# Mutating a nanobody against RsfS

Target, ribosomal silencing factor RsfS from Akkermansiaceae: MSPDSKELALACAQAASDIKAENVSIYDLRGTSSITDFAVICTASSVPHLRAVLRDVDKDVDEKYGISPVYAERTPNALWSVLDYIDVMVHVMSEEVREFYQMEQLWKDATRLEWTAQP

Starting nanobody, numbered sequentially: QVQLVESGGGLVQAGGSLRLSCAASGFTSSTYPMGWYRQAPGKEREFVAAILGPDDTTYYADSVKGRFTISRDNAKNTVYLQMNSLKPEDTAVYYCAVVNPGFIYRVEGVKYWGQGTQVTVSS

The two are predicted to dock like this:
């Protein structure tokens, strides 16, 4: 069963939240980006936590939908890594990198999707 | 406050080499994915090379693979592009950038660019 891109973005955000990634936000980029439909952005507190977030999102999406990312930037010890599901990109960053780059400002005209993590 | 300043461009004969430098200021570049892009006259800016993460994992456009090498000197907050075996089609303005790892091969999502340095390869 294949999810639409919004459903996939919500599942990625939920998986990140389940492993305690902070400030998990979803941006609807349809109409503002030629590459992807949604961005999921979250903050990890350490390199091991960042790697755990990437692992758990990948695992949960695979278990729920049978989908693997077509590209996964998993540079060891990275402070900014991504999972690319084509229609959804998941960015996991340290707080310092997130504040510096302010990716949200690149998408200032995009809609931030309201969502609530489920227990 | 964030500045990226490229240098090292110039005129070189085909088969020659140049080394470009990108001096970063206002941030610690080793914390961020860094890269090089280029723009030939009348063409879109395109990806050349990137260096990611603390372990310096590198990526290259197919057209430069085996000829160009990206590296960095974290003590100098500087990124380099060693360009060997240069061809006339490498003629372009070369730009240093803070790379978005989700869009490495594209200019979309790049927030910080340098001013560019001209590389001209004559036959």
């Amino acid at each position: 069963m294949s999810p639409d891109s919004k459903e996939l973005a919500l599942a990625c955000a939920q998986a990140a939240s389940d492993i305690k990634a902070e400030n998990v936000s979803i941006y609807d980029l349809r109409g503002t980006s030629s590459i992807t439909d949604f961005a999921v952005i979250c903050t990890a507190s350490s390199v091991p936590h960042l790697r755990a977030v990437l692992r758990d999102v990948d695992k949960d999406v695979d278990e729920k939908y049978g989908i693997s990312p077509v590209y996964a930037e998993r540079t060891p010890n990275a402070l900014w890594s991504v999972l690319d599901y084509i229609d959804v990109m998941v960015h996991v960053m340290s707080e310092e990198v997130r504040e510096f780059y302010q990716m949200e400002q690149l998408w200032k005209d995009a809609t931030r999707l309201e969502w609530t993590a489920q227990p | 406050q964030v500045q990226l300043v490229e240098s090292g461009g110039g005129l070189v004969q085909a088969g020659g080499s140049l080394r470009l430098s990108c001096a970063a200021s206002g941030f610690t570049s080793s914390t961020y994915p860094m890269g090089w892009y280029r723009q030939a006259p009348g063409k879109e800016r395109e990806f050349v090379a990137a260096i990611l993460g603390p372990d310096d994992t590198t990526y290259y456009a197919d057209s430069v693979k085996g000829r160009f090498t990206i590296s960095r000197d974290n003590a100098k907050n500087t990124v380099y592009l060693q360009m060997n075996s240069l061809k006339p089609e490498d003629t372009a303005v070369y730009y240093c950038a803070v790379v978005n790892p989700g869009f490495i091969y594209r200019v979309e999502g790049v927030k910080y660019w340098g001013q560019g340095t001209q590389v001209t390869v004559s036959s």

All structures and outcomes here are computed rather than measured, with each effect drawn from comparing predicted interfaces.

## 1. G53A+T57S+V98F

How does the starting nanobody respond to G53A+T57S+V98F?

The mutant underperforms badly in silico. Originally, G53 and T57 in CDR2 graze target T75, while V98 in CDR3 rests against target Y101. The mutant cannot be placed reliably. Phenylalanine may be too bulky, but its effect is not isolated.

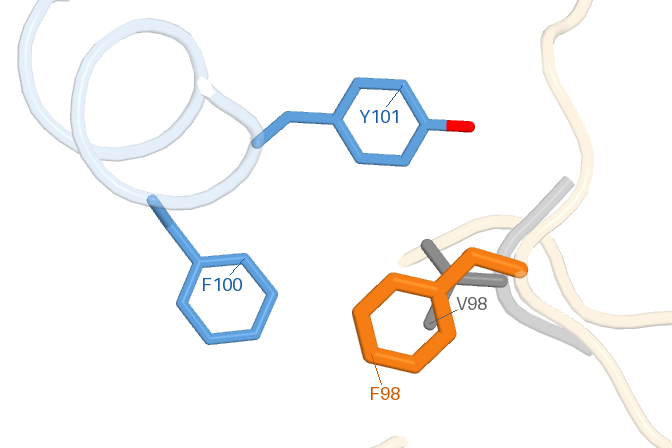
V98F beside target F100 and Y101, with the old side chain gray, the new one orange and target residues blue. Throughout, dashed lines are the polar contacts of just the one model drawn; the description keeps to bonds found in a majority of the models.

## 2. Y59F

What happens when Y59F removes a hydroxyl from CDR2?

It is expected to reduce affinity. Y59 brushes target Y71 and E73, whereas F59 makes no lasting contact, and binder K111 also loses its packing against target L106. The hydroxyl may suit this polar edge.

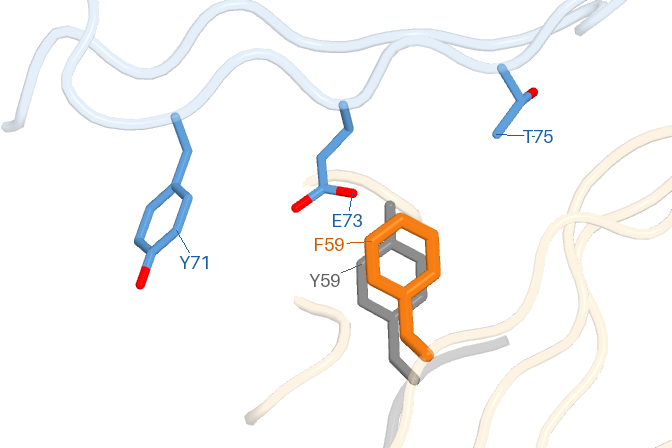
Y59F near target Y71, E73 and T75.

## 3. V98F+E108D

What does V98F+E108D do in CDR3?

The pair is expected to hurt greatly. E108 hydrogen-bonds to target S33 and S34 and lies against I35, but the mutant has no dependable pose. Aspartate may fall short of the serines, or F98, shared with mutant 1, may crowd target Y101.

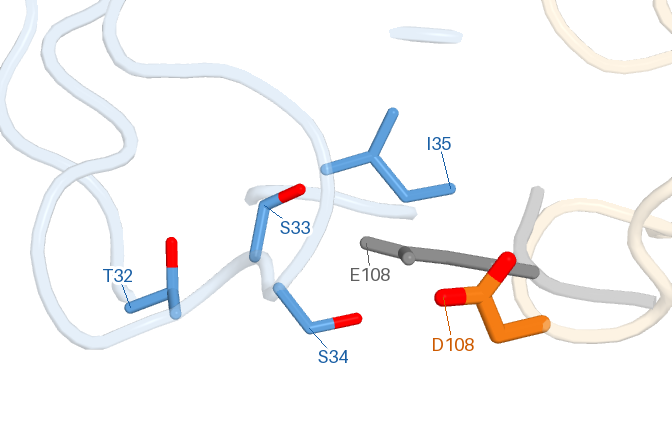
E108D overlaid on the earlier pose, with target S33, S34 and I35.

## 4. Y32G+T57N+F103W

How does Y32G+T57N+F103W, spanning all three CDRs, fare?

It performs about equally in silico and is not kept. In a different pose, G32 gives up tyrosine's packing against target V97 and F100. N57 hydrogen-bonds to the backbone of target N77 and L79, and W103 adds target T36 and W107 to phenylalanine's contacts with I35 and M89. Gains and losses may cancel.

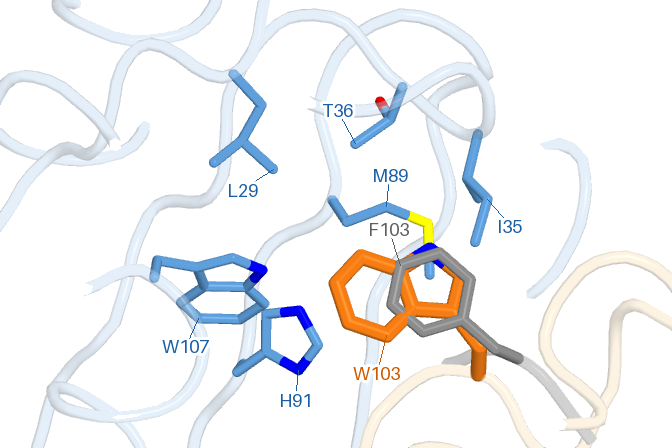
F103W among target I35, T36, M89 and W107.

## 5. G109F

What follows when G109F adds a ring to CDR3?

The mutant is expected to be a much weaker binder. G109 hydrogen-bonds through its backbone to target Y101, and with phenylalanine no convincing complex emerges. The loop may need glycine's small size or flexibility.

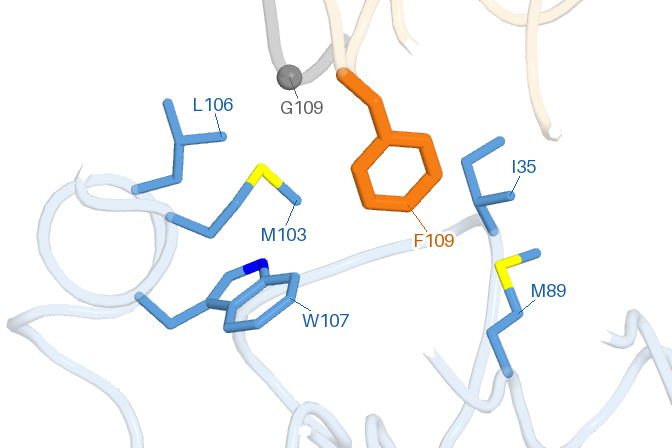
G109F near target I35, M103, L106 and W107.

## 6. Y32H+F103Y+G109V

Does Y32H+F103Y+G109V help or hurt?

It is expected to hurt severely, and its placement is uncertain. Binder Y32 and F103 both meet hydrophobic target residues, which may disfavor more polar rings. Losing G109 could also be enough, given mutant 5.

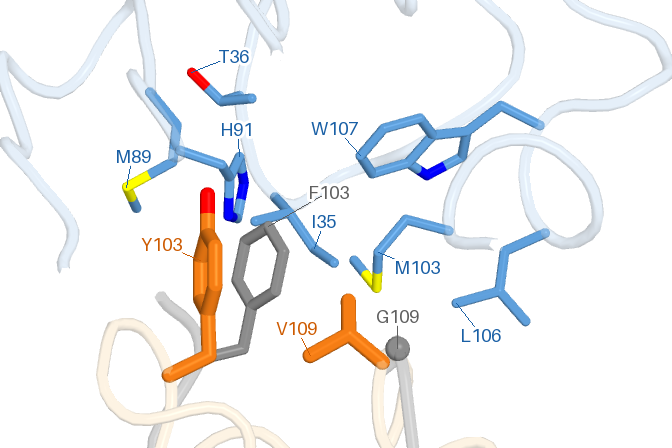
F103Y+G109V with target I35, M89, M103 and L106.

## 7. G53V+Y112R

How does G53V+Y112R compare with the working design?

It underperforms by a wide margin in silico. Y112 lies against target F100 and hydrogen-bonds to its backbone, while G53 sits by target T75. With no trustworthy pose for the mutant, contacts cannot show which mutation matters.

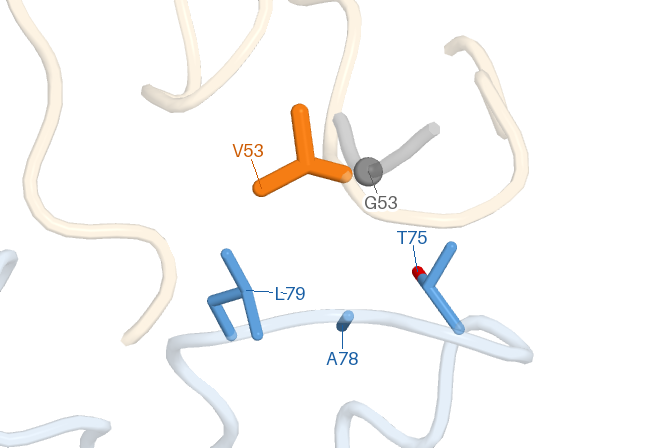
G53V overlaid on the earlier pose, beside target T75, A78 and L79.

## 8. N100G

What comes of trimming CDR3 with N100G?

Affinity is expected to fall. Binder N100 leans on target W80, and the glycine mutant has no settled placement. Removing the side chain probably costs packing and may loosen the loop.

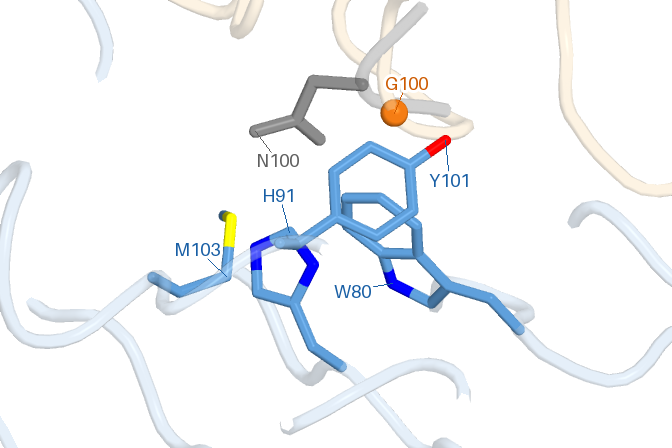
N100G near target W80, H91, Y101 and M103.

## 9. G53S+D55E+G109D

Where does G53S+D55E+G109D lead?

This mutant is expected to be a weaker binder, so the starting nanobody remains the working design. G53 and D55 originally skim target T75, and the new contacts are uncertain. Replacing G109 is again a plausible cause, though not isolated here.

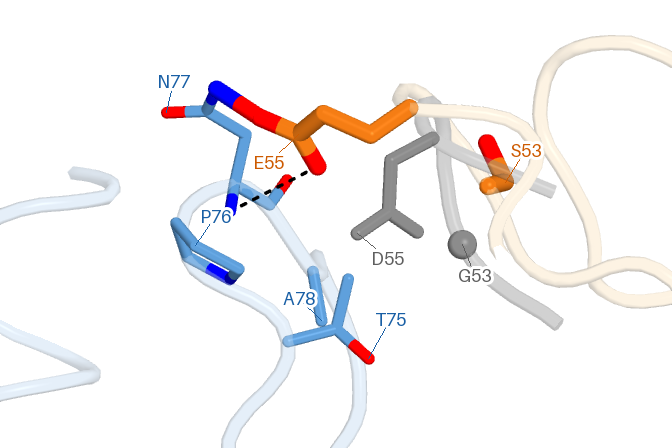
G53S+D55E beside target T75, P76, N77 and A78.

## 10. T57W+N100Y+Y112I

What is the effect of T57W+N100Y+Y112I?

The mutant outperforms in silico and becomes the working design. W57 packs against target T75 and P76, where threonine hardly reached. Position 100 trades target W80 for Y101, M103 and L106, while I112 loses tyrosine's hold on target F100. The pose shifts, bringing binder T31 and L52 onto target W80. The new rings plausibly bury more hydrophobic surface, but the mutations share the credit.

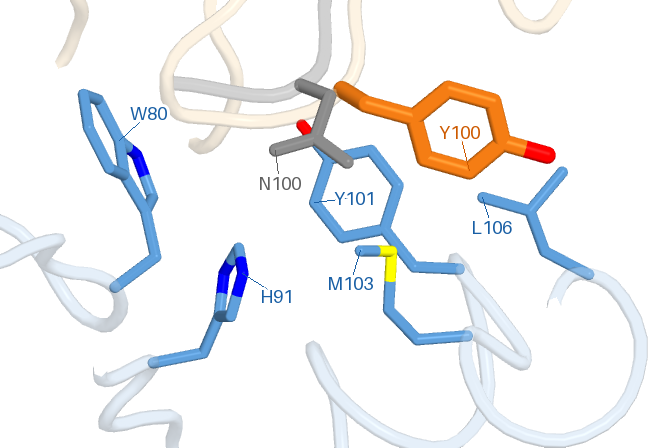
N100Y with target W80, Y101, M103 and L106.

## 11. Y32S+D55E+Y100K

How does the working design take Y32S+D55E+Y100K?

The combination is expected to reduce affinity sharply. Binder Y32 and Y100 cover a hydrophobic patch around target Y101; in the mutant's different pose, S32 only grazes it and K100 has no stable partner. D55 hydrogen-bonds to target T75 and N77, whereas E55 lands near target E96, where like charges may repel.

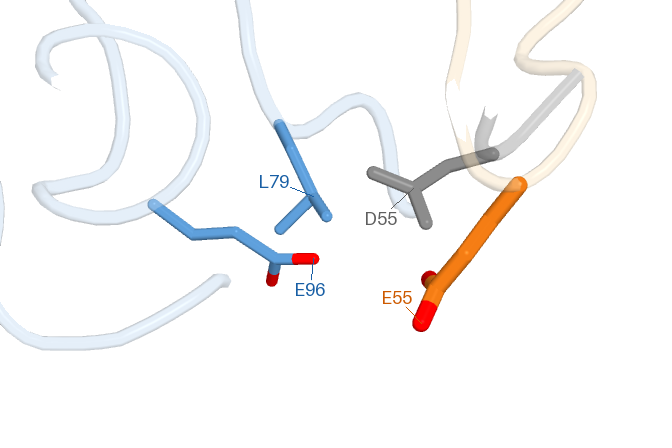
D55E near target L79 and E96, with the old binder overlaid on the new pose.

## 12. Y32W+I104K

What does Y32W+I104K do to predicted affinity?

It is expected to lower it greatly. W32 retains contact with target V97, F100 and Y101, and K104 swaps isoleucine's faint contact with target E73 for a salt bridge to D84. However, the pose shifts, separating binder F27, T31 and P54 from target F100, W80 and A78, respectively. Those losses may outweigh the new bridge.

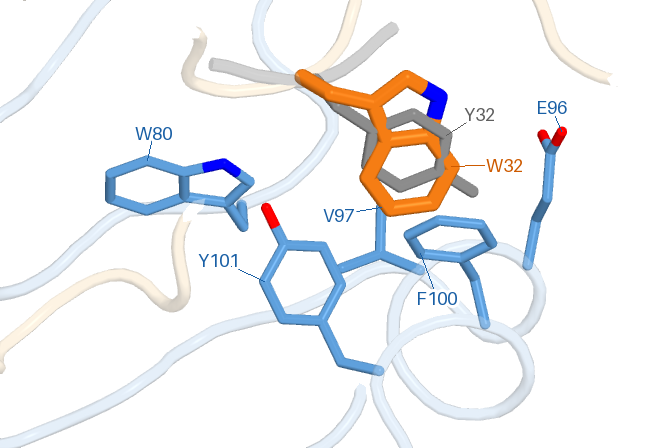
Y32W among target W80, V97, F100 and Y101.

## 13. P33D+P54Y+V107A

How does P33D+P54Y+V107A turn out?

It underperforms heavily in silico and cannot be positioned with confidence. P33 rests on target W80 and P54 on target N77 and A78, while V107 has no regular partner. Replacing the prolines may cost both packing and loop rigidity.

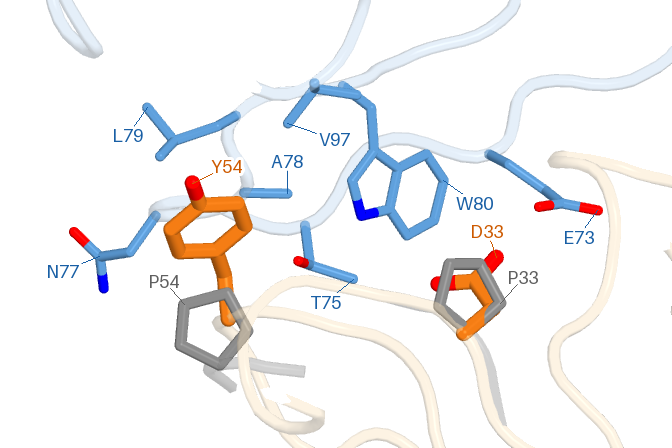
P33D+P54Y overlaid on the earlier pose, with target N77, A78 and W80.

## 14. V99I

Does the extra carbon of V99I matter?

It is expected to enhance affinity, and it joins the working design. Both valine and isoleucine hydrogen-bond to target Y101 through their own backbone, so the contacts do not explain this gain in CDR3.

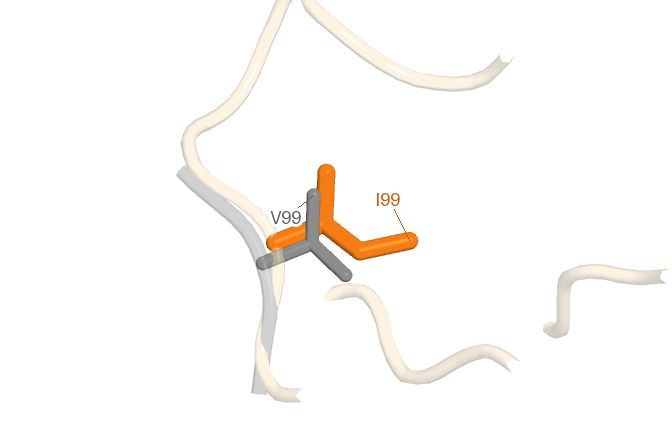
V99I, with no target residue near enough to draw.

## 15. D55N+Y100N+I112Y

What happens when D55N+Y100N+I112Y alters CDR2 and restores two starting residues?

The mutant is expected to be a far weaker binder, and no reliable pose emerges. Removing binder Y100 from target Y101, M103 and L106 is a plausible cause, but the effects at positions 55 and 112 cannot be separated from it.

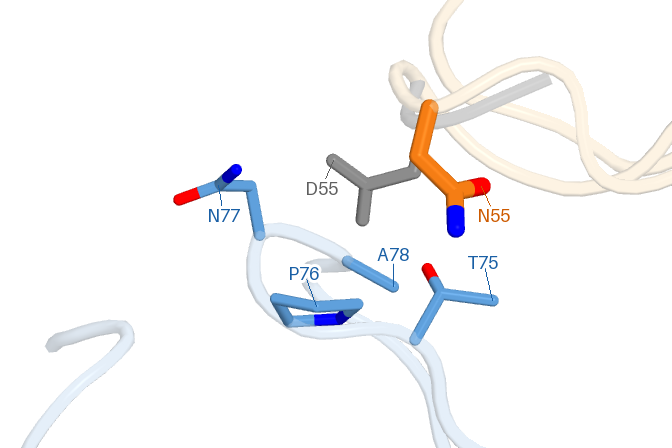
D55N overlaid on the earlier pose, near target T75, P76 and N77.

## 16. F27Y+L52R+V98S

What results from F27Y+L52R+V98S?

It is expected to hurt considerably. In a different pose, R52 keeps leucine's packing against target W80 and adds a hydrogen bond to its backbone. Binder positions 27 and 98 both let go of target F100, however, which may cost more than the bond returns.

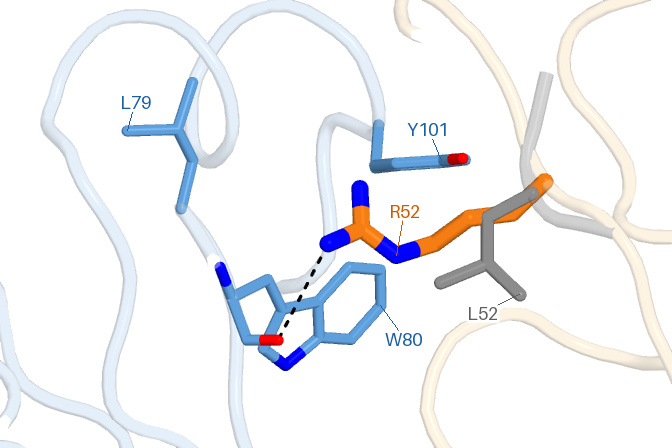
L52R near target L79, W80 and Y101, with the old binder overlaid on the new pose.

## 17. D55N+I104R

How do the charge changes of D55N+I104R play out?

They are expected to help, and both are kept. N55 loses aspartate's hydrogen bonds but stays against target T75 and P76. R104 exchanges isoleucine's packing against target E73 for a salt bridge with D84, and the backbone of binder G53 gains a hydrogen bond to target T75. Charge pairing may contribute, but neither mutation is tested alone, and mutant 12 shows that this bridge guarantees no gain.

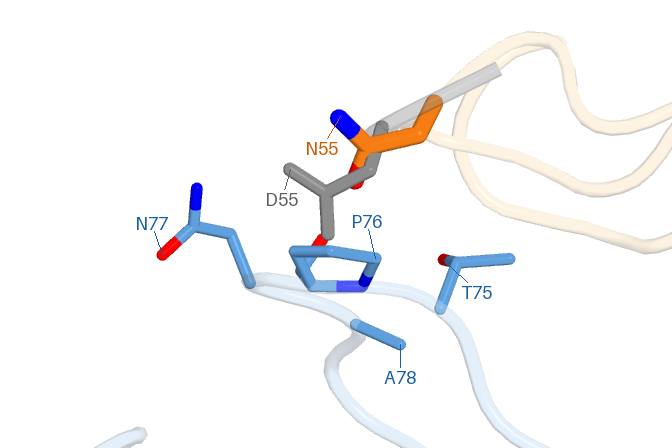
D55N beside target T75, P76, N77 and A78.

## What RsfS wants from a binder

The best design overall carries D55N+T57W+V99I+N100Y+I104R+Y112I and far outperforms the starting nanobody in silico, with a confidently predicted interface.

Final sequence: QVQLVESGGGLVQAGGSLRLSCAASGFTSSTYPMGWYRQAPGKEREFVAAILGPNDWTYYADSVKGRFTISRDNAKNTVYLQMNSLKPEDTAVYYCAVIYPGFRYRVEGVKIWGQGTQVTVSS

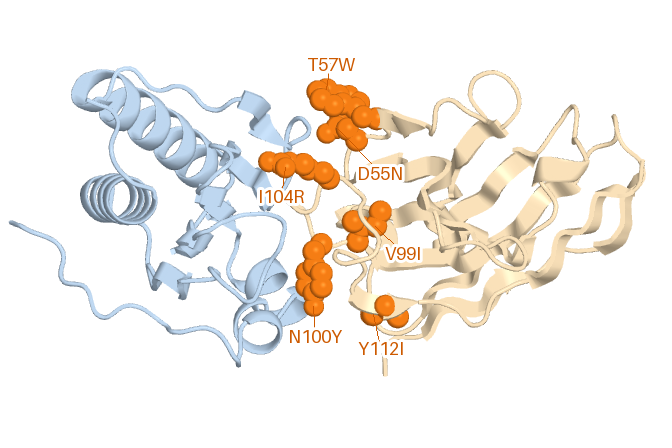
The final complex, with the target pale blue, the binder pale orange and side chains that differ from the start as orange spheres.

The predictions favor hydrophobic cover for the target's helical residues V97, F100, Y101, M103 and L106, supplied by binder aromatics F27, Y32, Y100 and F103 and the compact V98. Isoleucine is preferred to valine at binder position 99. Nonpolar binder residues P33, L52 and P101 surround target W80, while binder P54, N55 and W57 line the target loop from R74 to A78. Binder R104 offers a positive charge to target D84.

The predictions disfavor replacing binder G109, putting glycine at position 100 or removing the hydroxyl of Y59. Less directly, combined mutations warn against changing binder G53, V98, Y100 or prolines 33 and 54, and against gaining a polar bond at the expense of packing against target F100.